Designing a minibinder against the bacterial zinc uptake regulation protein

The target, the zinc uptake regulation protein, has this sequence: MAIKGSYRTKHKEKLQEYLESTKGSHFSASDIYDHFKAIGHPMGKTTVYRQLEDLVSSGEVKKFIIDENTSACYEYAGSLCSHSDCIHMKCEKCNRLFHLECSDVLELEKHILAHHNFRINRTRTVLYGLCSDCDGEKE

The starting design is a 67-residue minibinder: NNVDYFIYKYFYEFYEFFKKLRGYSEEAREDKFYKYFDKFRDDFDDDEEADEAAEKMLKLVKKLLNA

This is the structural model for those sequences.
Amino acid sequence: MAIKGSYRTKHKEKLQEYLESTKGSHFSASDIYDHFKAIGHPMGKTTVYRQLEDLVSSGEVKKFIIDENTSACYEYAGSLCSHSDCIHMKCEKCNRLFHLECSDVLELEKHILAHHNFRINRTRTVLYGLCSDCDGEKE
Amino acid sequence: NNVDYFIYKYFYEFYEFFKKLRGYSEEAREDKFYKYFDKFRDDFDDDEEADEAAEKMLKLVKKLLNA
């Protein structure tokens, strides 16, 4: 029974859910603090700031400082990887390039290596298709 | 305890640091405080103890600078 791992896993899951709920809007450290307090899982401010710095370092969150006299604003990037190290998706209509990183893709890569003896070159792998803006477009 | 010792040992440093933040918004001062506090995170064995120490220090330096 791994009680220690369970606590940290739930904490991380709730933070991921919050980040996705922002839908690209800006948020502050105080917004995260207030959210966790409101859902009954308070997270101390040093922990909030530490988590944010980790997320900025990983590229999952972008940090903005409009001027030195105001607090930092943050934005969920919608990607879990840097531009150079992730599989990309390209919209065939608008040509926008998106980053794709999730655990399911990682598991697919492991499966292909283990069972098909093939190592995917992530930087040269692109999934072509239509983004949501273009998929529903009337023409 | 470890929180009280930390306050006693480092109060002057935090006071001088926070004093240099005059002119920033309250939110910006708080951001800069927690970034500075991260340097001392390894002094604590768990997150709850670190959170307590940070909150206590911030409250104390704010009180003395704004009183």
């Amino acid at each position: 029974m791994a009680i220690k791992g369970s606590y940290r896993t739930k904490h991380k899951e709730k933070l991921q859910e919050y980040l996705e709920s922002t839908k690209g809007s800006h948020f502050s450290a105080s917004d995260i603090y207030d959210h966790f307090k409101a859902i009954g899982h308070p997270m101390g401010k040093t922990t909030v700031y530490r988590q944010l710095e980790d997320l900025v370092s990983s590229g999952e969150v972008k940090k903005f400082i409009i001027d030195e006299n105001t607090s930092a604003c943050y934005e969920y990037a919608g990607s879990l990887c840097s531009h150079s190290d992730c599989i990309h998706m390209k919209c065939e209509k608008c040509n926008r390039l998106f980053h794709l990183e999730c655990s399911d893709v990682l598991e697919l890569e492991k499966h292909i290596l283990a069972h098909h003896n093939f190592r995917i070159n992530r930087t040269r792998t692109v999934l072509y298709g239509l983004c949501s803006d273009c998929d529903g477009e009337k023409e | 305890n470890n929180v009280d010792y930390f306050i006693y040992k480092y109060f002057y440093e935090f006071y001088e640091f926070f004093k240099k933040l005059r002119g920033y918004s309250e939110e910006a001062r708080e951001d800069k405080f927690y970034k500075y506090f991260d340097k001392f995170r390894d002094d604590f064995d768990d997150d709850e103890e670190a959170d307590e120490a940070a909150e206590k220090m911030l409250k104390l330096v704010k009180k003395l600078l704004n009183a």

The site centres on a target helix bearing Lys45, Thr46, Thr47, Tyr49, Arg50 and Glu53, and a target loop running from Glu68 to Ala72. The binder's second helix spans both, while its third helix meets target Gly44, Thr46 and Thr47. All structures and binding changes here are computed, not measured in the lab. Each variant is made from, and compared with, the best design so far, called the working design.

We begin with Gly23Pro, at a binder loop residue that grazes target Asn69. The edit leaves the binder no more or less sticky in the prediction and is not kept. Proline makes the same marginal contact.

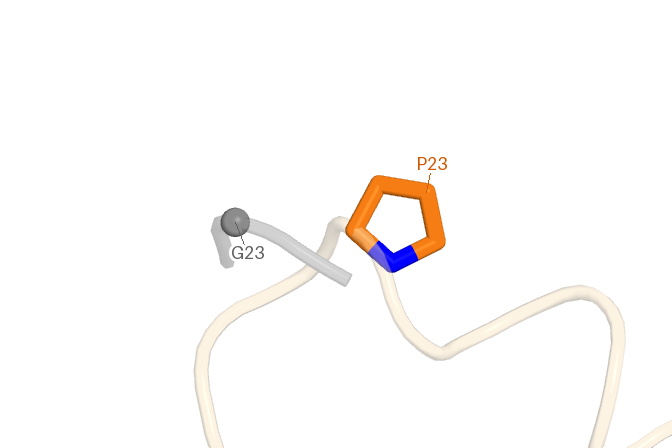
Binder edit Gly23Pro, with the old residue gray and the new one orange; target residues, blue in close-ups, are too distant to be drawn here. These views use one predicted model apiece and draw its polar contacts as dashes; only those that persist from model to model count as bonds in the text.

Arg41Gln changes a second-helix residue that brushes target Thr46 and Arg50. It appears inconsequential for predicted binding, so arginine stays. The glutamine rests against target Arg50, and binder Glu27 meets target Ser71, without evident benefit.

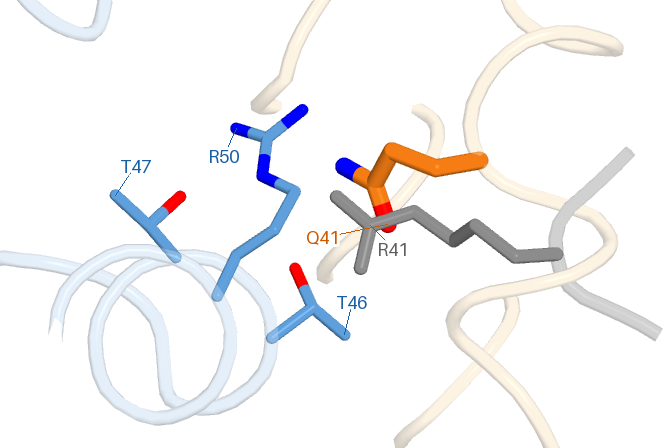
Binder edit Arg41Gln beside target Thr46, Thr47 and Arg50.

Gly23Ala comes paired with Asp31Phe. Binder Gly23 grazes target Asn69, while binder Asp31 lies against target Tyr49 and Ser71 and hydrogen-bonds to Tyr49 and the Ala72 backbone. The pair is predicted to lower affinity and is dropped. No reliable pose emerges. Losing the aspartate's bonds is a plausible cause, but the edits cannot be separated.

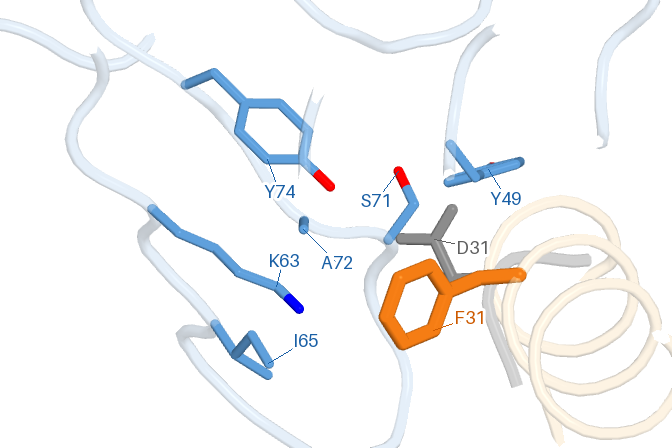
Binder edit Asp31Phe among target residues including Tyr49, Ser71 and Ala72.

Asp47Glu lengthens a third-helix side chain that only just reaches target Thr46 and Thr47. It renders the modelled binder stickier and enters the working design. The glutamate contacts target Tyr7 and hydrogen-bonds to target Thr47, probably thanks to its extra reach. Binder Asp42 also gains a salt bridge to target Arg50.

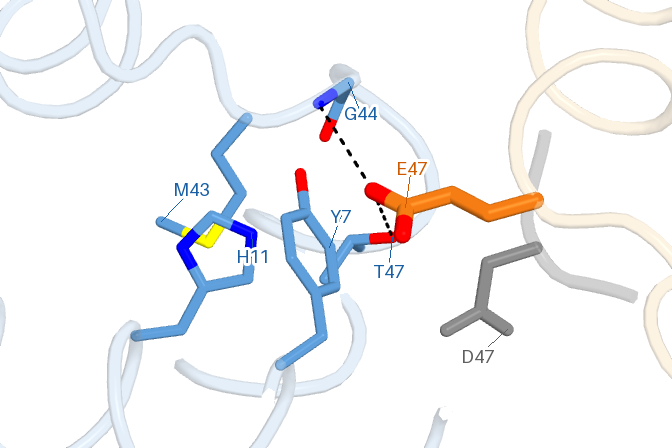
Binder edit Asp47Glu with target Tyr7, His11, Met43, Gly44 and Thr47.

Ala50Tyr places a ring where the binder's third helix lightly touches target Thr46. It appears highly detrimental to predicted binding and is discarded. The binder can no longer be placed with confidence, perhaps because tyrosine needs more room than this spot offers.

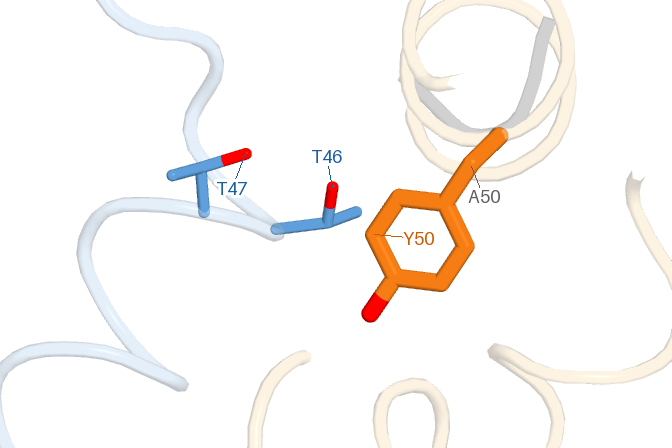
Binder edit Ala50Tyr, overlaid on the earlier pose, near target Thr46 and Thr47.

Asp51Gln alters the next binder residue, which sits against target Gly44 and hydrogen-bonds to the backbone and side chain of target Thr46. Predicted affinity falls sharply, with no dependable pose, and aspartate stays. A short carboxylate suits the exposed backbone NH groups at the start of a helix, a role the longer, neutral glutamine probably fills poorly.

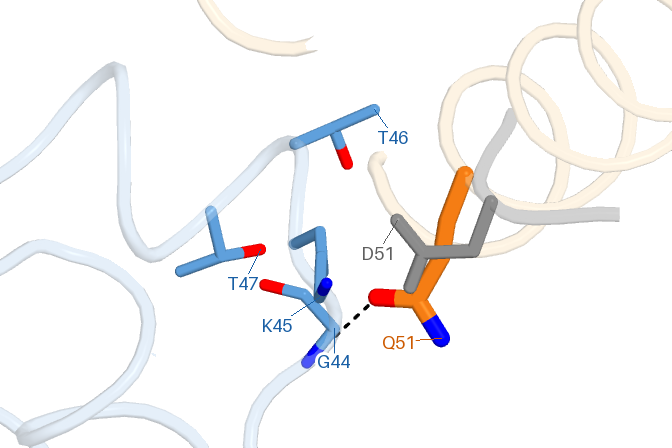
Binder edit Asp51Gln facing target Gly44, Lys45, Thr46 and Thr47.

Tyr34Leu with Asp51Tyr replaces that same aspartate and a binder ring resting on target Lys45, Thr46 and Tyr49. The pair makes the modelled binder far less sticky and is set aside. The pose is again uncertain. This fits a need for binder Asp51, although either edit could be responsible.

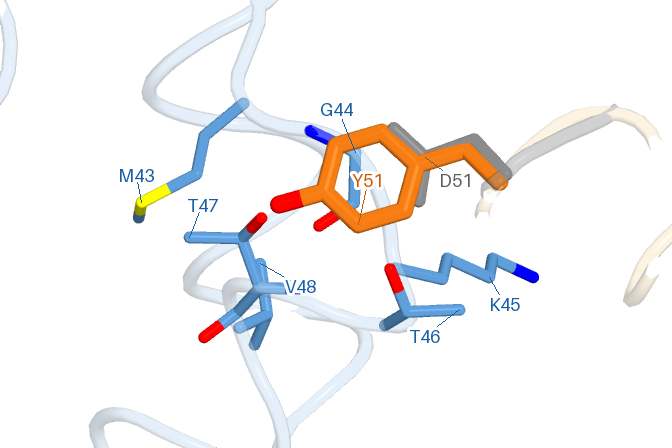
Binder edit Asp51Tyr, overlaid on the earlier pose, with target Met43 through Val48.

Asp38Leu removes a second-helix charge that forms a salt bridge with target Arg50 but also lies near the negative target Glu53. It appears beneficial to predicted binding and is carried forward. Leucine nestles against target Tyr49, Arg50 and Glu53, whose ring and carbon stems likely offer a nonpolar surface. Elsewhere, binder Glu27 gains hydrogen bonds to target Ser71, and binder Lys35 settles against target Tyr49.

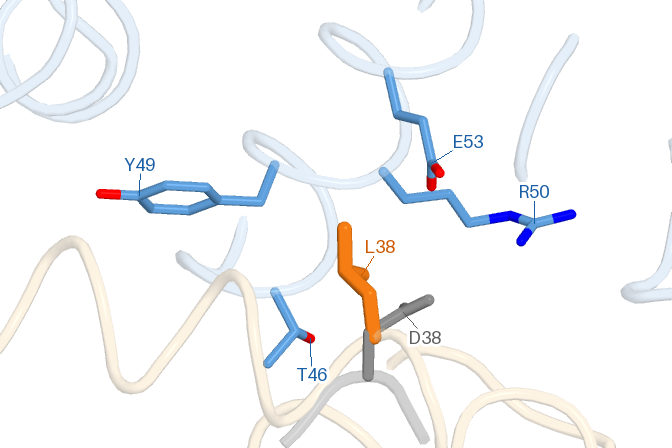
Binder edit Asp38Leu with target Thr46, Tyr49, Arg50 and Glu53.

Leu38Asn offers that patch of target Tyr49, Arg50 and Glu53 a neutral, polar side chain. The variant is computed to be strongly affinity-lowering, so leucine remains. Asparagine merely skims the patch, suggesting that leucine contributes packing beyond any relief of charge repulsion.

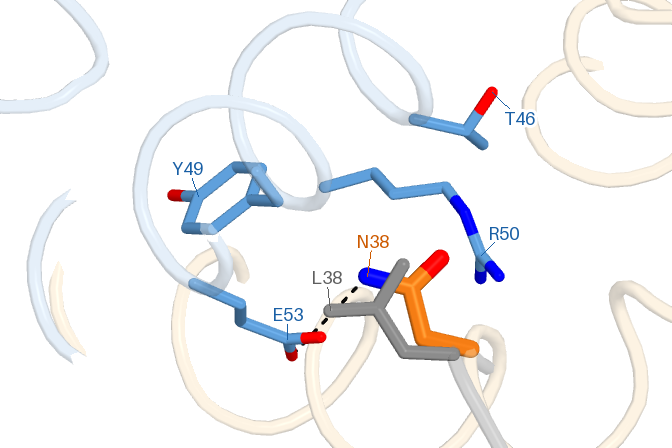
Binder edit Leu38Asn beside target Thr46, Tyr49, Arg50 and Glu53.

Glu27Asn shortens a second-helix residue that touches target Thr70 and hydrogen-bonds to the backbone and side chain of target Ser71. The binder is predicted to be much less sticky, and the edit is dropped. There is no trustworthy pose, but asparagine may lack the reach and charge those bonds need.

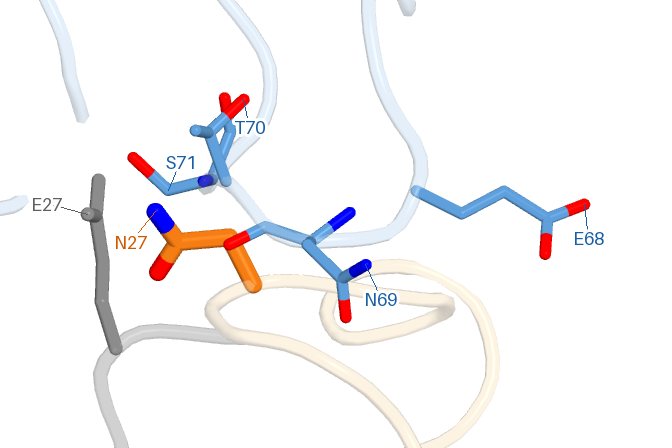
Binder edit Glu27Asn, overlaid on the earlier pose, with target Glu68 through Ser71.

Lys32Leu changes a second-helix residue that began in a salt bridge with target Glu68 but now only brushes it. It appears detrimental to predicted binding and is not kept. Leucine finds no steady partner, and binder Glu27 loses its bond to the target Ser71 backbone. The local contacts do not explain that indirect loss.

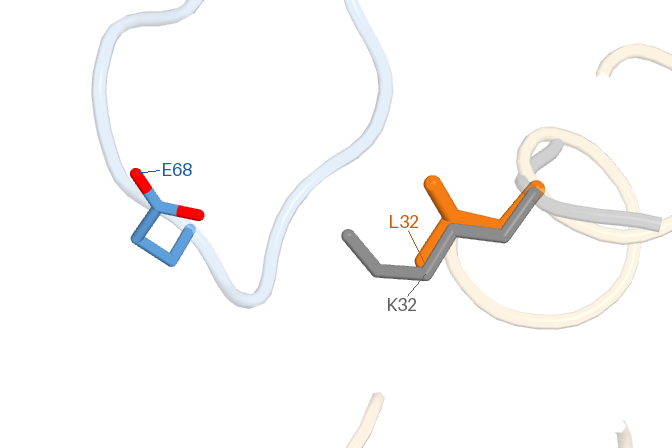
Binder edit Lys32Leu near target Glu68.

Leu38His puts a polar ring where the binder's leucine covers target Tyr49, Arg50 and Glu53. Computed affinity drops steeply, and leucine is retained. Of those partners histidine keeps only Arg50, so it probably fits the patch less well.

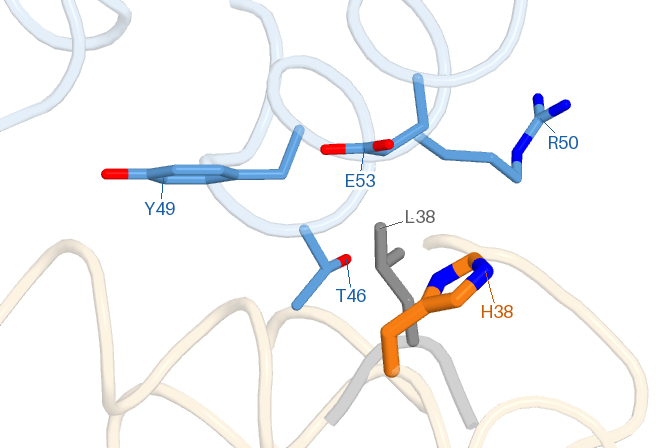
Binder edit Leu38His with target Thr46, Tyr49, Arg50 and Glu53.

Ala54Ser adds a hydroxyl to a third-helix residue at the edge of target Thr46. It makes the modelled binder stickier and joins the working design. Serine hydrogen-bonds to that threonine, while binder Tyr34 loses contact with it and binder Asp51 gives up a bond to its side chain. The new arrangement presumably outweighs those losses.

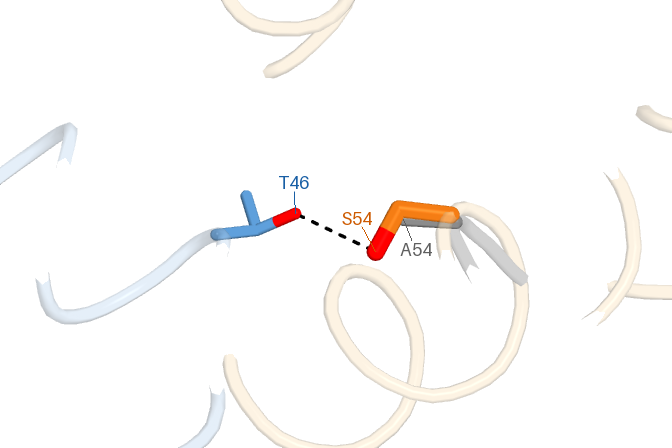
Binder edit Ala54Ser beside target Thr46.

Glu27Tyr swaps the binder carboxylate bonded to target Ser71 for an aromatic ring. It appears very harmful to predicted binding and is rejected. As with asparagine, no reliable pose results, which suggests that the target loop favors glutamate's combination of length and hydrogen-bond acceptors.

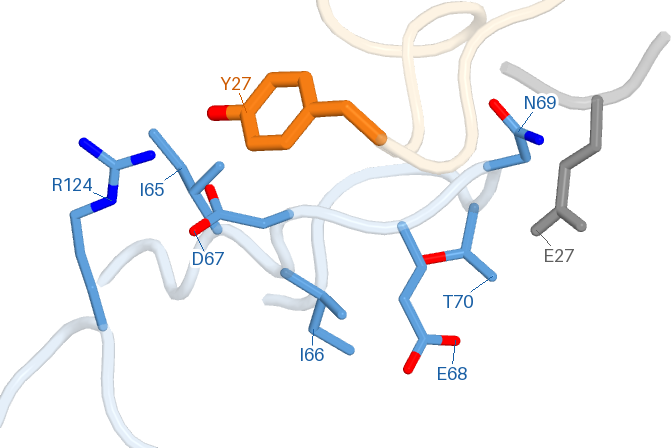
Binder edit Glu27Tyr, overlaid on the earlier pose, with target Ile65 through Thr70 and Arg124.

Tyr24Asp and Asp31Ala come together. The binder's loop tyrosine leans on target Asn69, and its Asp31 bonds to target Tyr49 and touches target Ser71. The variant is predicted to be affinity-lowering and is dropped. The new aspartate hardly reaches the target loop, alanine touches Tyr49 without a hydrogen bond, and binder Glu27 lets go of Ser71. Either edit may contribute.

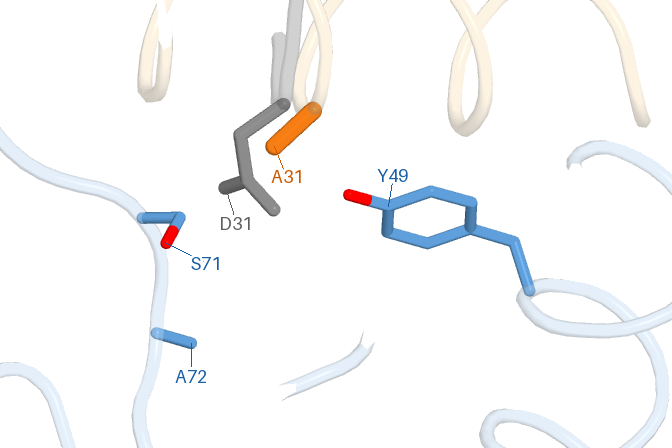
Binder edit Asp31Ala with target Tyr49, Ser71 and Ala72.

Leu38Glu returns a negative charge to the binder position covering target Tyr49, Arg50 and Glu53. It leaves the modelled binder far less sticky, so leucine stays. Glutamate lies against Arg50 alone and brings its charge near Glu53, likely adding repulsion to lost packing.

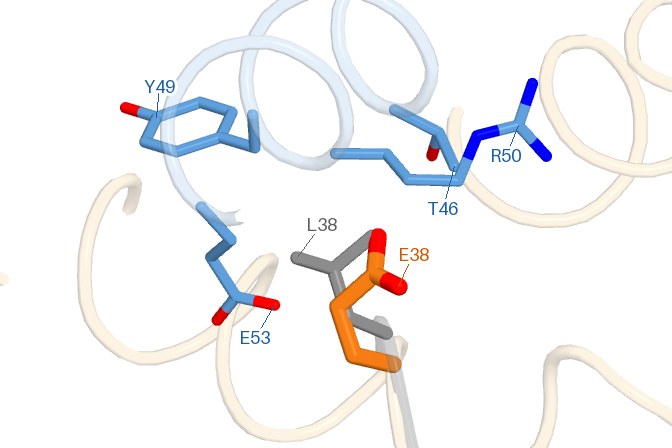
Binder edit Leu38Glu facing target Thr46, Tyr49, Arg50 and Glu53.

Asp31Leu changes only the binder aspartate that bonds to target Tyr49 and touches target Ser71. It appears severely detrimental to predicted binding and is discarded. Leucine still meets Tyr49 but cannot hydrogen-bond, and binder Glu27 loses its bonds to Ser71. A new bond from binder Glu30 to Tyr49 does not compensate, suggesting that Asp31 supports a wider polar network.

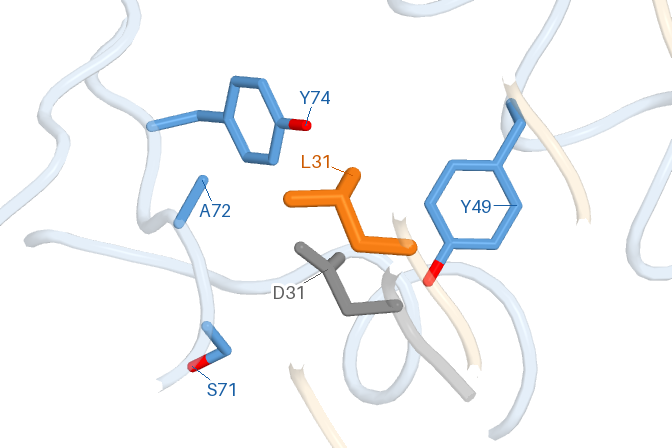
Binder edit Asp31Leu among target Tyr49, Ser71, Ala72 and Tyr74.

Lys35Leu and Arg41Tyr remove positive charges from the binder's second helix. The lysine rests on target Tyr49 near the like-charged target Lys63, while the arginine touches target Arg50 and forms a salt bridge with target Glu53. The pair is predicted to enhance affinity, and both edits are kept. Leucine contacts target Tyr49 and Glu53, tyrosine lies against target Thr46 and Arg50, and binder Glu47 gains a hydrogen bond to target His11. Better packing and less repulsion may outweigh the salt bridges lost here and elsewhere, though neither edit can be credited alone.

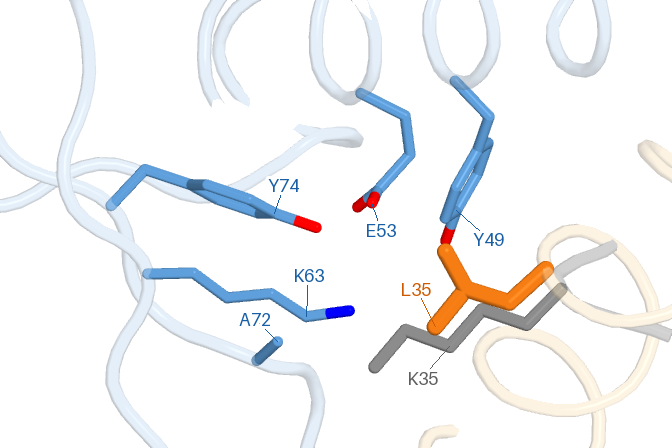
Binder edit Lys35Leu with target Tyr49, Glu53, Lys63, Ala72 and Tyr74.

The best design overall carries Lys35Leu, Asp38Leu, Arg41Tyr, Asp47Glu and Ala54Ser. Its interface is modelled with confidence, and it is predicted to bind far better than the start.

Its sequence is: NNVDYFIYKYFYEFYEFFKKLRGYSEEAREDKFYLYFLKFYDDFDDEEEADEASEKMLKLVKKLLNA

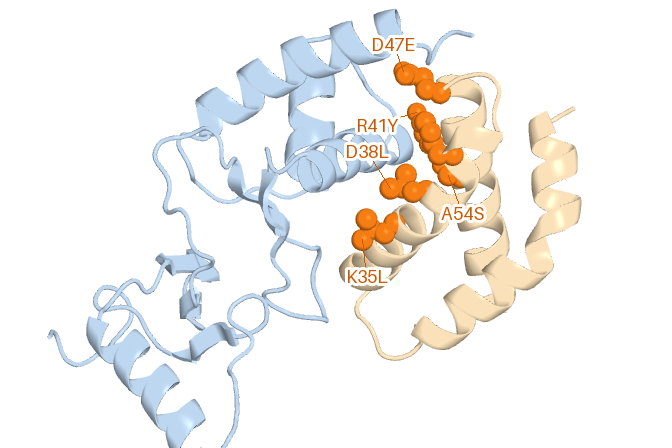
The whole final complex, with the target pale blue, the binder pale orange and side chains that differ from the start as orange spheres.

Against this target, the predictions favor a nonpolar centre between polar anchors. At the centre, binder position 38 prefers leucine over target Tyr49, Arg50 and Glu53, even at the cost of a salt bridge, with binder Leu35 and Tyr41 favored as a pair. On one side, binder Glu27 and Asp31 supply carboxylates for target Ser71 and Tyr49. On the other, binder Asp51 meets the start of the target helix, a small hydroxyl at binder position 54 bonds to target Thr46, and binder Glu47 reaches target Tyr7 and His11.

The predictions disfavor polar or acidic side chains at binder position 38, a bulky ring at 50, leucine in place of Lys32, and giving up the carboxylates at 27, 31 or 51.